Target, a DUF1292 domain-containing protein from Flammeovirga: MKTFKGVSIIDTDGKKKEFIIGAPFLGDESREIEEVYVEDWHQYPLVIVKTSLGEQHFADVAFEMLYEE
Starting binder, an antibody Fv: VH: QVQLQQSGAELARPGASVKLSCKASGYLFEFNIVQWLKQRPGQGLEWIGAILPNAGLTKFTQKFKDKATLTADKSSTTAYMQLSSLASEDSAVYYCARNYGYRAPYAYWGQGTTLTVSS VL: QAVVTQESALTTSPGETVTLTCRSSTGAITEDHYANWVQEKPDHLFTGLIGGTSNRVPGVPARFSGSLIGDKAALIITGAQTEDEAIYFCALIGKNGDVFGGGTKLTVL

The two are predicted to dock like this:
Amino acid sequence: MKTFKGVSIIDTDGKKKEFIIGAPFLGDESREIEEVYVEDWHQYPLVIVKTSLGEQHFADVAFEMLYEE
Amino acid sequence: QVQLQQSGAELARPGASVKLSCKASGYLFEFNIVQWLKQRPGQGLEWIGAILPNAGLTKFTQKFKDKATLTADKSSTTAYMQLSSLASEDSAVYYCARNYGYRAPYAYWGQGTTLTVSS
Amino acid sequence: QAVVTQESALTTSPGETVTLTCRSSTGAITEDHYANWVQEKPDHLFTGLIGGTSNRVPGVPARFSGSLIGDKAALIITGAQTEDEAIYFCALIGKNGDVFGGGTKLTVL
């Protein structure tokens, strides 16, 4: 059984970034990642990283939802 | 505290271009969407488009896709809208607004920039 | 393109509950329209109140609430106050762009 863990994205520079529930957003300890999901924004996929201090958004990125083994 | 500070009033001639600015503070600018709106007297509010700064991704209504250009400078946390080929119908107050989350795109607003196009 | 219609004007009194509505020309408003409510005070002072139909923007007083009522989106002001006299806009979030209603002028007497 797999448990949802977070999302991996590849940004426009080709760099991989991972957003894991419970971890800090991009190293910012004040912004703990609470949820990750994808929504349709004006016919464009929007990856949403909800943190303790608000949502952060990514568009025009490749992404993969991550699960615990 | 979220703040959106817009540039001052503009007076332009027909056929010219103008670049309006929206300086943001109090949030992670590059990961949040800036909306742009137009208000003419008696015309209500029109959505021009939006930009997500981290990718430079923009969306526009069909009406404005050849009129407006949206850019963002992450280092100065400033969004810009350039309006080209100005005409009298471009005279309006222009607003930037910023989301609280993806479902609340109009949570925080700038004070507006008045553009007057006259010959 | 959708036309979003609101009452042009409503009058209420301090302490009363008033409901402002928002209707779409293309059919029923659903949760997928993410209705937003925005307040405009003189001179062009805009403040977001509600997004996603019912989610209050932080700092907005609890007397403001949002919901779907039948085919419409609604902004409900429970216990209106004199400072609530303003113009209220509904916005519907669409795949091809966002659409604002014409605004409702609320008078509190």
């Amino acid at each position: 059984m797999k448990t949802f863990k977070g999302v991996s994205i590849i940004d426009t520079d080709g760099k991989k970034k991972e957003f894991i529930i419970g971890a800090p957003f991009l190293g910012d300890e004040s912004r703990e990642i609470e949820e990750v999901y994808v929504e349709d924004w004006h016919q464009y996929p929007l990856v949403i990283v909800k943190t303790s201090l608000g949502e952060q958004h990514f568009a025009d990125v490749a992404f993969e939802m991550l699960y615990e083994e | 505290q979220v703040q959106l500070q817009q540039s001052g009033a503009e007076l332009a001639r027909p056929g010219a271009s103008v670049k309006l600015s929206c300086k943001a503070s109090g949030y992670l600018f590059e990961f949040n969407i800036v909306q742009w709106l137009k208000q003419r007297p008696g015309q209500g509010l029109e959505w021009i488009g939006a930009i997500l700064p981290n990718a430079g991704l923009t969306k526009f209504t069909q009406k404005f896709k050849d009129k407006a250009t949206l850019t963002a400078d992450k280092s100065s946390t400033t969004a810009y809208m350039q309006l080209s080929s100005l005409a009298s119908e471009d005279s309006a107050v222009y607003y930037c607004a910023r989301n609280y989350g993806y479902r609340a795109p109009y949570a925080y607003w700038g004070q507006g920039t008045t553009l007057t196009v006259s010959s | 393109q959708a036309v979003v219609t609101q009452e042009s004007a409503l009058t209420t009194s301090p302490g009363e509950t008033v409901t402002l509505t928002c209707r779409s020309s293309t059919g029923a408003i659903t949760e997928d329209h993410y209705a937003n409510w925005v307040q405009e005070k003189p001179d062009h002072l805009f403040t977001g109140l509600i997004g996603g139909t019912s989610n209050r923007v932080p700092g907005v007083p609890a007397r403001f609430s949002g919901s779907l009522i039948g085919d419409k989106a609604a902004l409900i002001i429970t216990g209106a106050q004199t400072e609530d006299e303003a113009i209220y806009f509904c916005a519907l979030i669409g795949k091809n762009g966002d659409v604002f209603g014409g605004g409702t002028k609320l008078t509190v007497l």

Numbering runs sequentially along each chain. The site on the target combines strands and loops. Its strands offer aromatic and greasy surface (W41, Y44, L46, I48, F58) beside acidic E39 and E55, and its loops add F25, R31, H42 and Q43. In the starting model, heavy-chain CDR-H1 lies over F25, Q56 and H57, CDR-H2 covers W41, Y44 and F58, and CDR-H3 reaches E39 and I48. Light-chain CDR-L3 meets H42 and Q43 mainly through its backbone.

Both the structures and the effects described here are computed, at the binding interface, and none has been measured. Each step alters the parent, meaning the best design so far; a replacement is carried forward only if the result becomes the new parent.

## Step 1: light-chain G94L

Light-chain G94 sits in CDR-L3, where its backbone hydrogen-bonds to target H42. The replacement adds a greasy side chain to a residue that had none. The predicted affinity conferred by G94L exceeds that of the parent, so L94 is carried forward. The backbone bond to H42 remains and the new side chain makes no listed contact, so the contacts do not explain the gain.

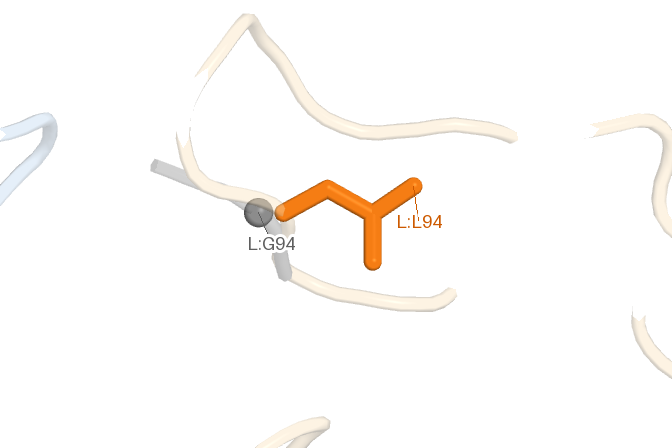
Light-chain G94L, with the old residue in gray and the new one in orange; no target residue, which would be blue, lies close enough to be drawn. Each close-up shows one of several predicted models, with close polar atoms joined by dashes; the text follows the consensus of the predictions, so the two can differ.

## Step 2: heavy-chain L28N + Y102H, light-chain Y34K

In the parent, heavy-chain L28 (CDR-H1) packs against target F25, R31 and Q56. Heavy-chain Y102 (CDR-H3) packs against E39, L46 and I48, and bonds to the backbone of D40 and, through its own backbone, to E55. Light-chain Y34 (CDR-L1) only grazes E39. In the triple variant, the modelled bond with the target is weaker than in the parent, which stays. N28 keeps only Q56, though it hydrogen-bonds there; H102 bonds to Y37, E39 and E55 but loses L46; K34 forms a salt bridge with E39. The new polar contacts apparently do not repay the lost greasy ones, but the three effects cannot be separated.

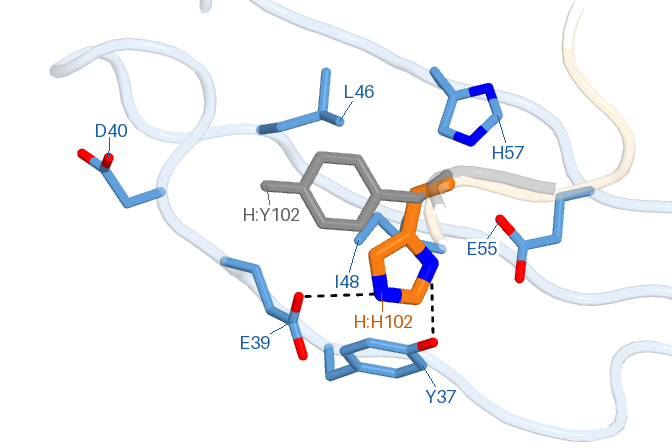
Heavy-chain Y102H beside target residues Y37, E39, L46, I48 and E55.

## Step 3: heavy-chain L28F

This replacement exchanges one greasy side chain for a larger, aromatic one, at the CDR-H1 position that packs against F25, R31 and Q56. The L28F variant is predicted to bind far less strongly than the parent, which is kept. F28 still packs against the same three target residues, so the contact list does not account for the drop; the extra size may fit poorly.

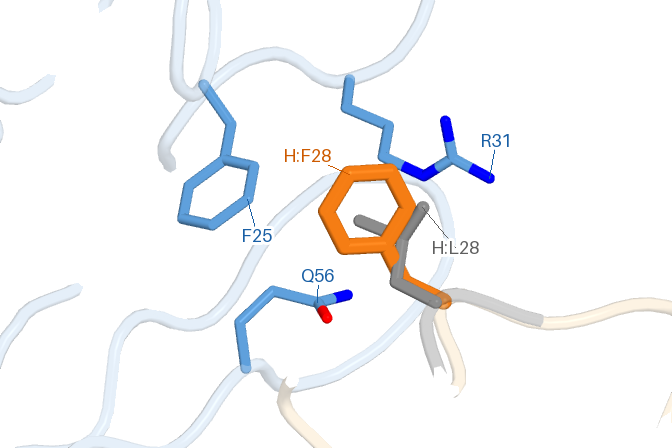
Heavy-chain L28F beside target residues F25, R31 and Q56.

## Step 4: heavy-chain L28N + K59R, light-chain Y34L

L28 and Y34 have the contacts already described. Heavy-chain K59, in CDR-H2, packs against target W41, H42 and Y44. Modelled in complex with the target, the triple variant is seemingly a weaker binder, and the parent stands. R59 keeps all three neighbors and adds a hydrogen bond to the backbone of H42. N28 again loses F25 and R31, and L34 finds no steady partner. The lost packing at position 28 is a plausible cause, though the combination does not prove it.

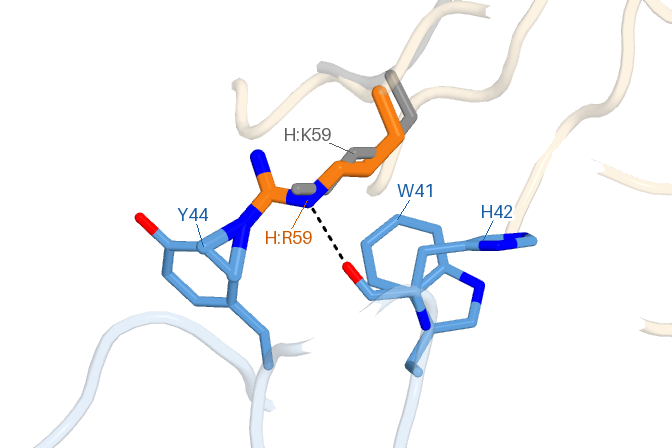
Heavy-chain K59R beside target residues W41, H42 and Y44.

## Step 5: heavy-chain N54S + A55E + Y102P

Two replacements fall in CDR-H2: N54, whose backbone hydrogen-bonds to target T12, and A55, which lies lightly against T12, A59 and D60. The third removes the Y102 side chain that packs against E39, L46 and I48. Affinity for the target is predicted to be greatly reduced, and the parent remains. The new residues cannot be placed reliably in the model, so their contacts cannot be read. One possible factor is charge, since E55 would sit near acidic D60.

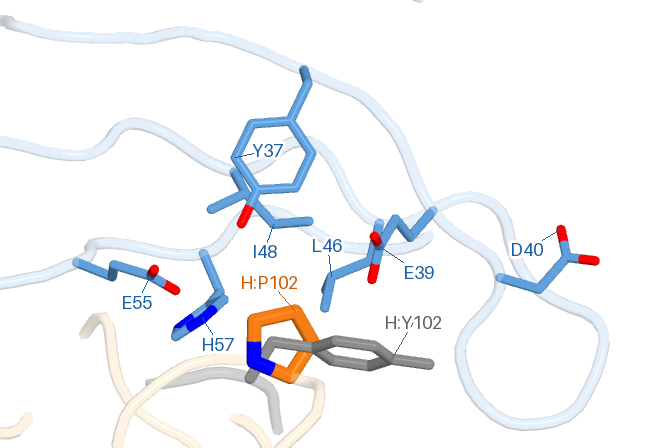
Heavy-chain Y102P, from the triple variant, beside target residues E39, D40, L46, I48 and E55.

## Step 6: heavy-chain N54R

Here N54 is replaced alone, by a long, positively charged side chain. The predicted affinity conferred by N54R roughly equals that of the parent, which is retained. R54 forms a salt bridge with target D11 and packs against F58, but it also lies close to K17, which carries the same charge, and the backbone bond to T12 is gone. Attraction and repulsion may largely cancel.

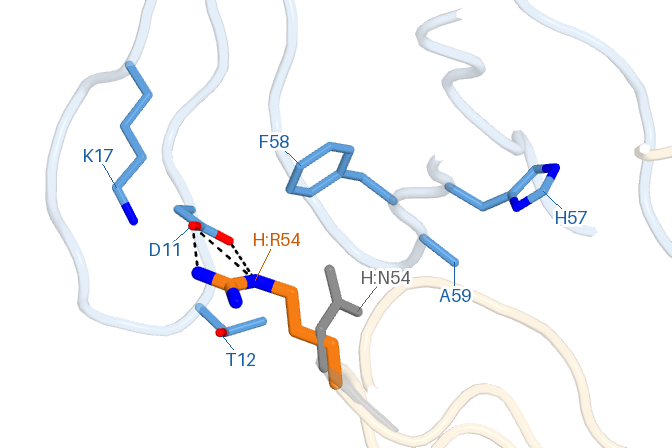
Heavy-chain N54R beside target residues D11, T12, K17 and F58.

## Step 7: heavy-chain A55Y

The small A55, which rests lightly on T12, A59 and D60, gives way to a large aromatic residue. In the A55Y variant, the bond with the target is predicted to be weaker than in the parent, which stays. Y55 hydrogen-bonds to D11 and packs against D11, T12 and V61, so it gains contacts yet loses ground. The contacts do not explain this; the bulk may carry a cost they do not show.

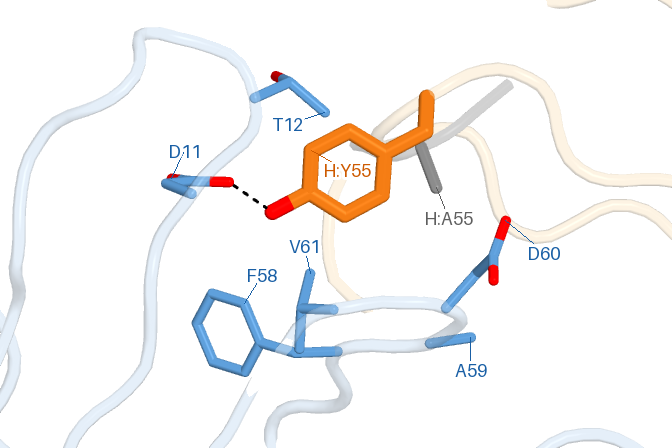
Heavy-chain A55Y beside target residues D11, T12, A59, D60 and V61.

## Step 8: heavy-chain L52W

Heavy-chain L52, in CDR-H2, packs against target H57, F58 and A59. Tryptophan is also greasy, but much larger. The L52W variant is predicted to bind less strongly than the parent, which is kept. W52 reaches W41 and still touches H57 and A59, but loses F58. Nearby, heavy-chain F31 and N32 each lose a hydrogen bond to H57. The larger ring system probably disturbs its CDR-H1 neighbors.

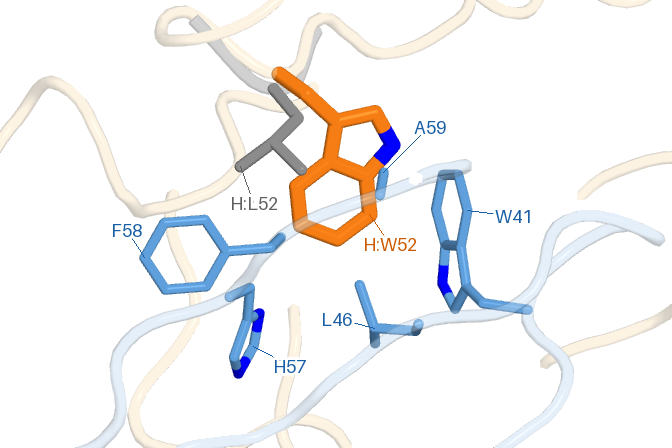
Heavy-chain L52W beside target residues W41, H57, F58 and A59.

## Step 9: heavy-chain L28Q

Position 28 now receives a polar, uncharged side chain in place of the leucine that packs against F25, R31 and Q56. Modelled in complex with the target, the L28Q variant is seemingly a much weaker binder, so the parent stands. Q28 hydrogen-bonds to R31 but no longer packs against F25 or Q56, and heavy-chain N32 loses its bond to H57. A polar side chain probably makes a poor partner for greasy F25.

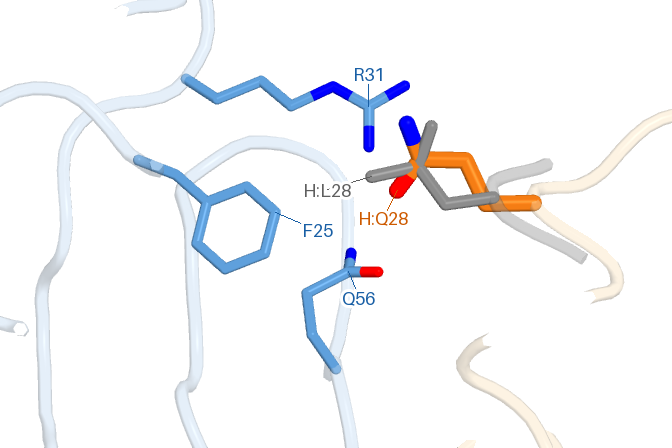
Heavy-chain L28Q beside target residues F25, R31 and Q56.

## Step 10: heavy-chain Y102P

This step isolates one replacement from step 5. Y102 packs against E39, L46 and I48 and bonds to the backbone of D40 and, through its own backbone, to E55. Affinity for the target after Y102P is predicted to be reduced, and the parent remains. P102 still packs against E39 and I48, but both hydrogen bonds and the L46 contact disappear. The smaller, nonpolar proline probably cannot replace a side chain that both packs and bonds.

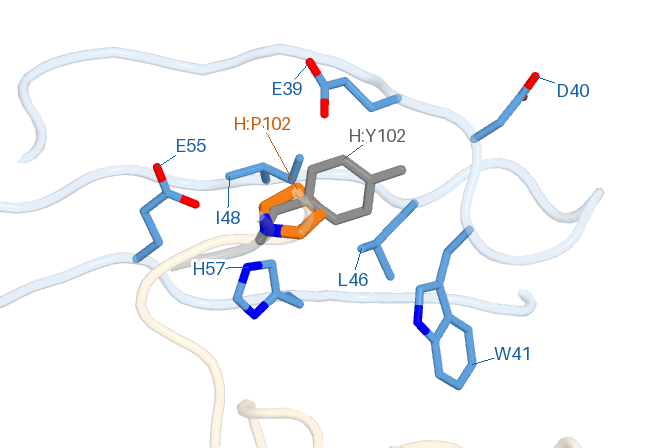
Heavy-chain Y102P beside target residues E39, D40, L46, I48 and E55.

## Step 11: heavy-chain K59H

K59, which packs against W41, H42 and Y44, is exchanged for a shorter, aromatic residue. The predicted affinity conferred by K59H is about equal to that of the parent, which is retained. H59 packs against H42 alone. Losing W41 and Y44 at so little cost suggests that these contacts of K59 contribute little.

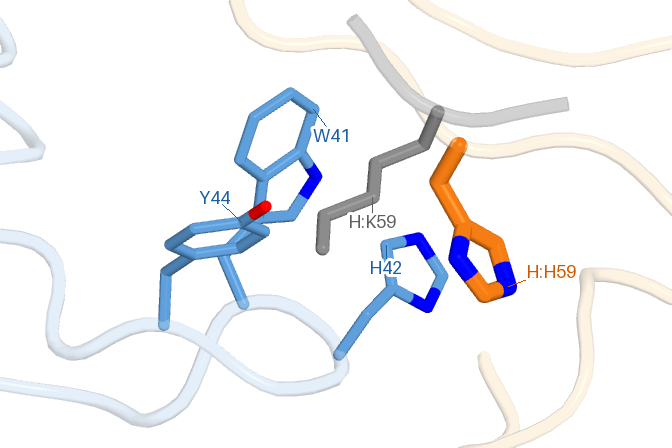
Heavy-chain K59H beside target residues W41, H42 and Y44.

## Step 12: heavy-chain A50L

Heavy-chain A50, in CDR-H2, is small and only brushes target W41. Leucine enlarges it without changing its greasy character. In the A50L variant, the modelled bond with the target is far weaker than in the parent, which stays. L50 packs against H42, but F31 and N32 lose hydrogen bonds to H57, and L57 loses W41. The added bulk probably pushes neighboring parts of the heavy chain out of place.

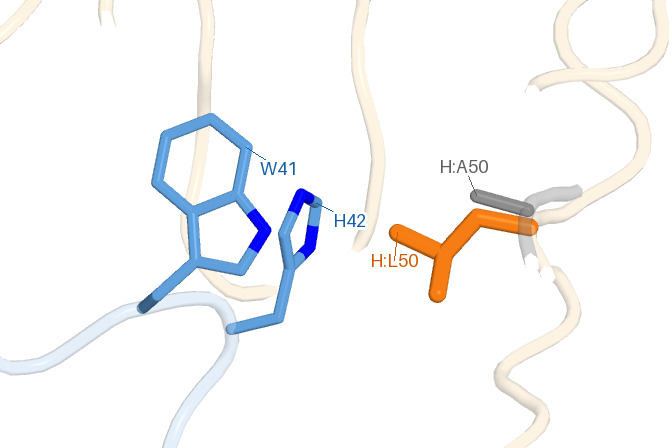
Heavy-chain A50L beside target residues W41 and H42.

## Step 13: heavy-chain A55N, light-chain K95R + N96D

A55 rests lightly on T12, A59 and D60. In CDR-L3, the backbone of K95 hydrogen-bonds to target H42, while N96 merely approaches Q43. The triple variant is predicted to bind more strongly than the parent, and all three replacements are carried forward. N55 packs against T12 and bonds to the backbone of A59. R95 keeps its backbone bond, packs against Q43 and forms a salt bridge with D40; D96 hydrogen-bonds to Q43. Small polar and charged groups seem to suit these edges, but the gain cannot be assigned to any one of them.

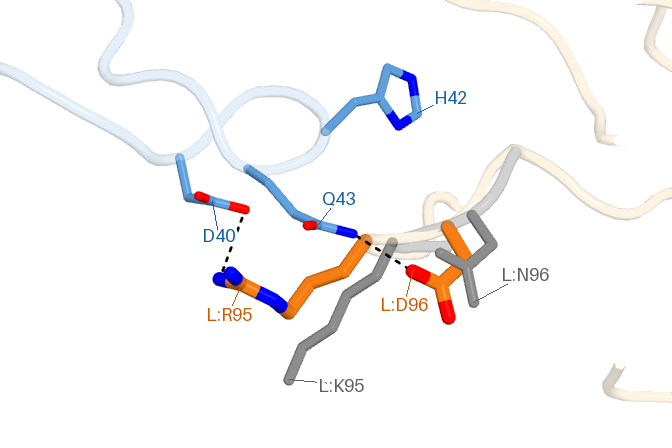
Light-chain K95R + N96D beside target residues D40, H42 and Q43.

## Step 14: heavy-chain F31W + G101H, light-chain D98V

Heavy-chain F31 packs against F25, L26, Q56 and F58, and its backbone bonds to H57. G101 (CDR-H3) skims E55, and light-chain D98 (CDR-L3) lies near H42. Modelled in complex with the target, the triple variant is seemingly a weaker binder, and the parent from step 13 stands. W31 keeps the packing but only part of the backbone bonding, and H101 packs against E55. N32 loses its bond to H57, and D96 its bond to Q43. These lost bonds may matter, but no single replacement can be blamed.

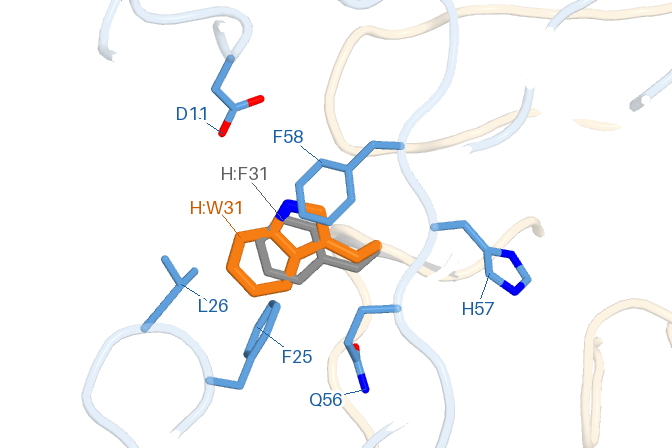
Heavy-chain F31W beside target residues F25, L26, Q56, H57 and F58.

## Step 15: light-chain G97E

G97, in CDR-L3, has no side chain and barely meets target H42. Glutamate brings length and negative charge. Affinity for the target after G97E is predicted to be improved, so E97 is carried forward. E97 itself still hardly meets H42, but neighboring D98 now hydrogen-bonds to it. That bond may contribute to the gain.

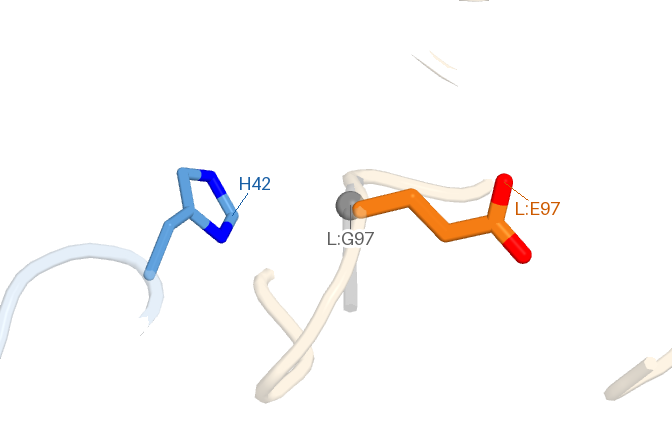
Light-chain G97E beside target residue H42.

## Step 16: heavy-chain L28D

Position 28 is changed once more, from the leucine packed against F25, R31 and Q56 to a short, negatively charged residue. The predicted affinity conferred by L28D trails that of the parent by a wide margin, and the parent is kept. D28 forms a salt bridge with R31 and packs against Q56, but loses F25; F31 loses L26, and N32 its bond to Q56. One favorable charge pair apparently does not repay the lost greasy contact.

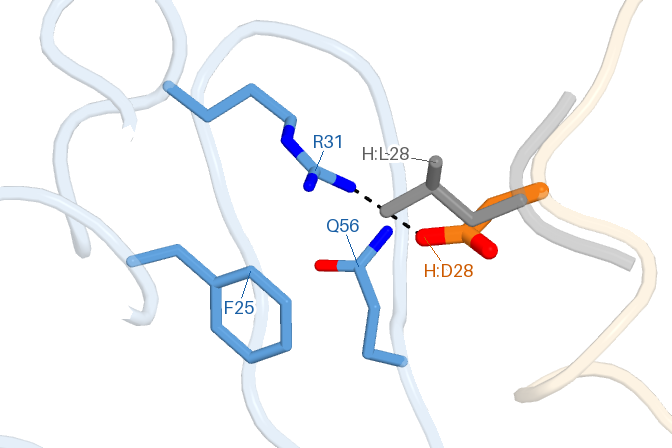
Heavy-chain L28D beside target residues F25, R31 and Q56.

## What this target wants from a binder

The best design overall is the parent left by step 15, with heavy-chain A55N and light-chain G94L, K95R, N96D and G97E. It is predicted to bind far more strongly than the start.

Final design: VH: QVQLQQSGAELARPGASVKLSCKASGYLFEFNIVQWLKQRPGQGLEWIGAILPNNGLTKFTQKFKDKATLTADKSSTTAYMQLSSLASEDSAVYYCARNYGYRAPYAYWGQGTTLTVSS VL: QAVVTQESALTTSPGETVTLTCRSSTGAITEDHYANWVQEKPDHLFTGLIGGTSNRVPGVPARFSGSLIGDKAALIITGAQTEDEAIYFCALILRDEDVFGGGTKLTVL

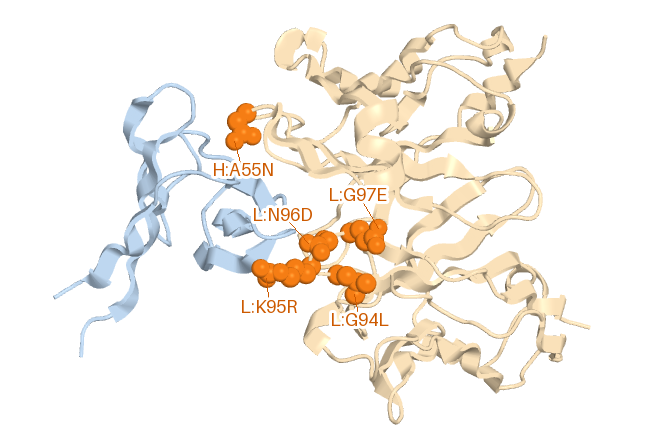
The whole final complex, with the target in pale blue, the binder in pale orange and the side chains that differ from the start as orange spheres.

The predictions favor a greasy heavy-chain core of fitted size. Position 28 wants leucine over F25, R31 and Q56: phenylalanine, glutamine and aspartate each cost a great deal alone, and asparagine appears only in weaker combinations. L52 is preferred to tryptophan, and position 50 should stay small. F31 packs well, although tryptophan there was tried only in company. Y102 suits the E39 and I48 region; proline alone is worse, and histidine is untested alone.

The rim is more forgiving. Position 54 accepts arginine and position 59 accepts histidine, without gain. At position 55, tyrosine is unfavorable, while asparagine belongs to a successful combination. In CDR-L3, the predictions favor leucine at 94 and glutamate at 97, with arginine at 95 and aspartate at 96 supported only as part of that same combination.

What to avoid, then, is bulk at heavy-chain 50 and 52, and trading the leucine at 28 for a polar bond or a salt bridge.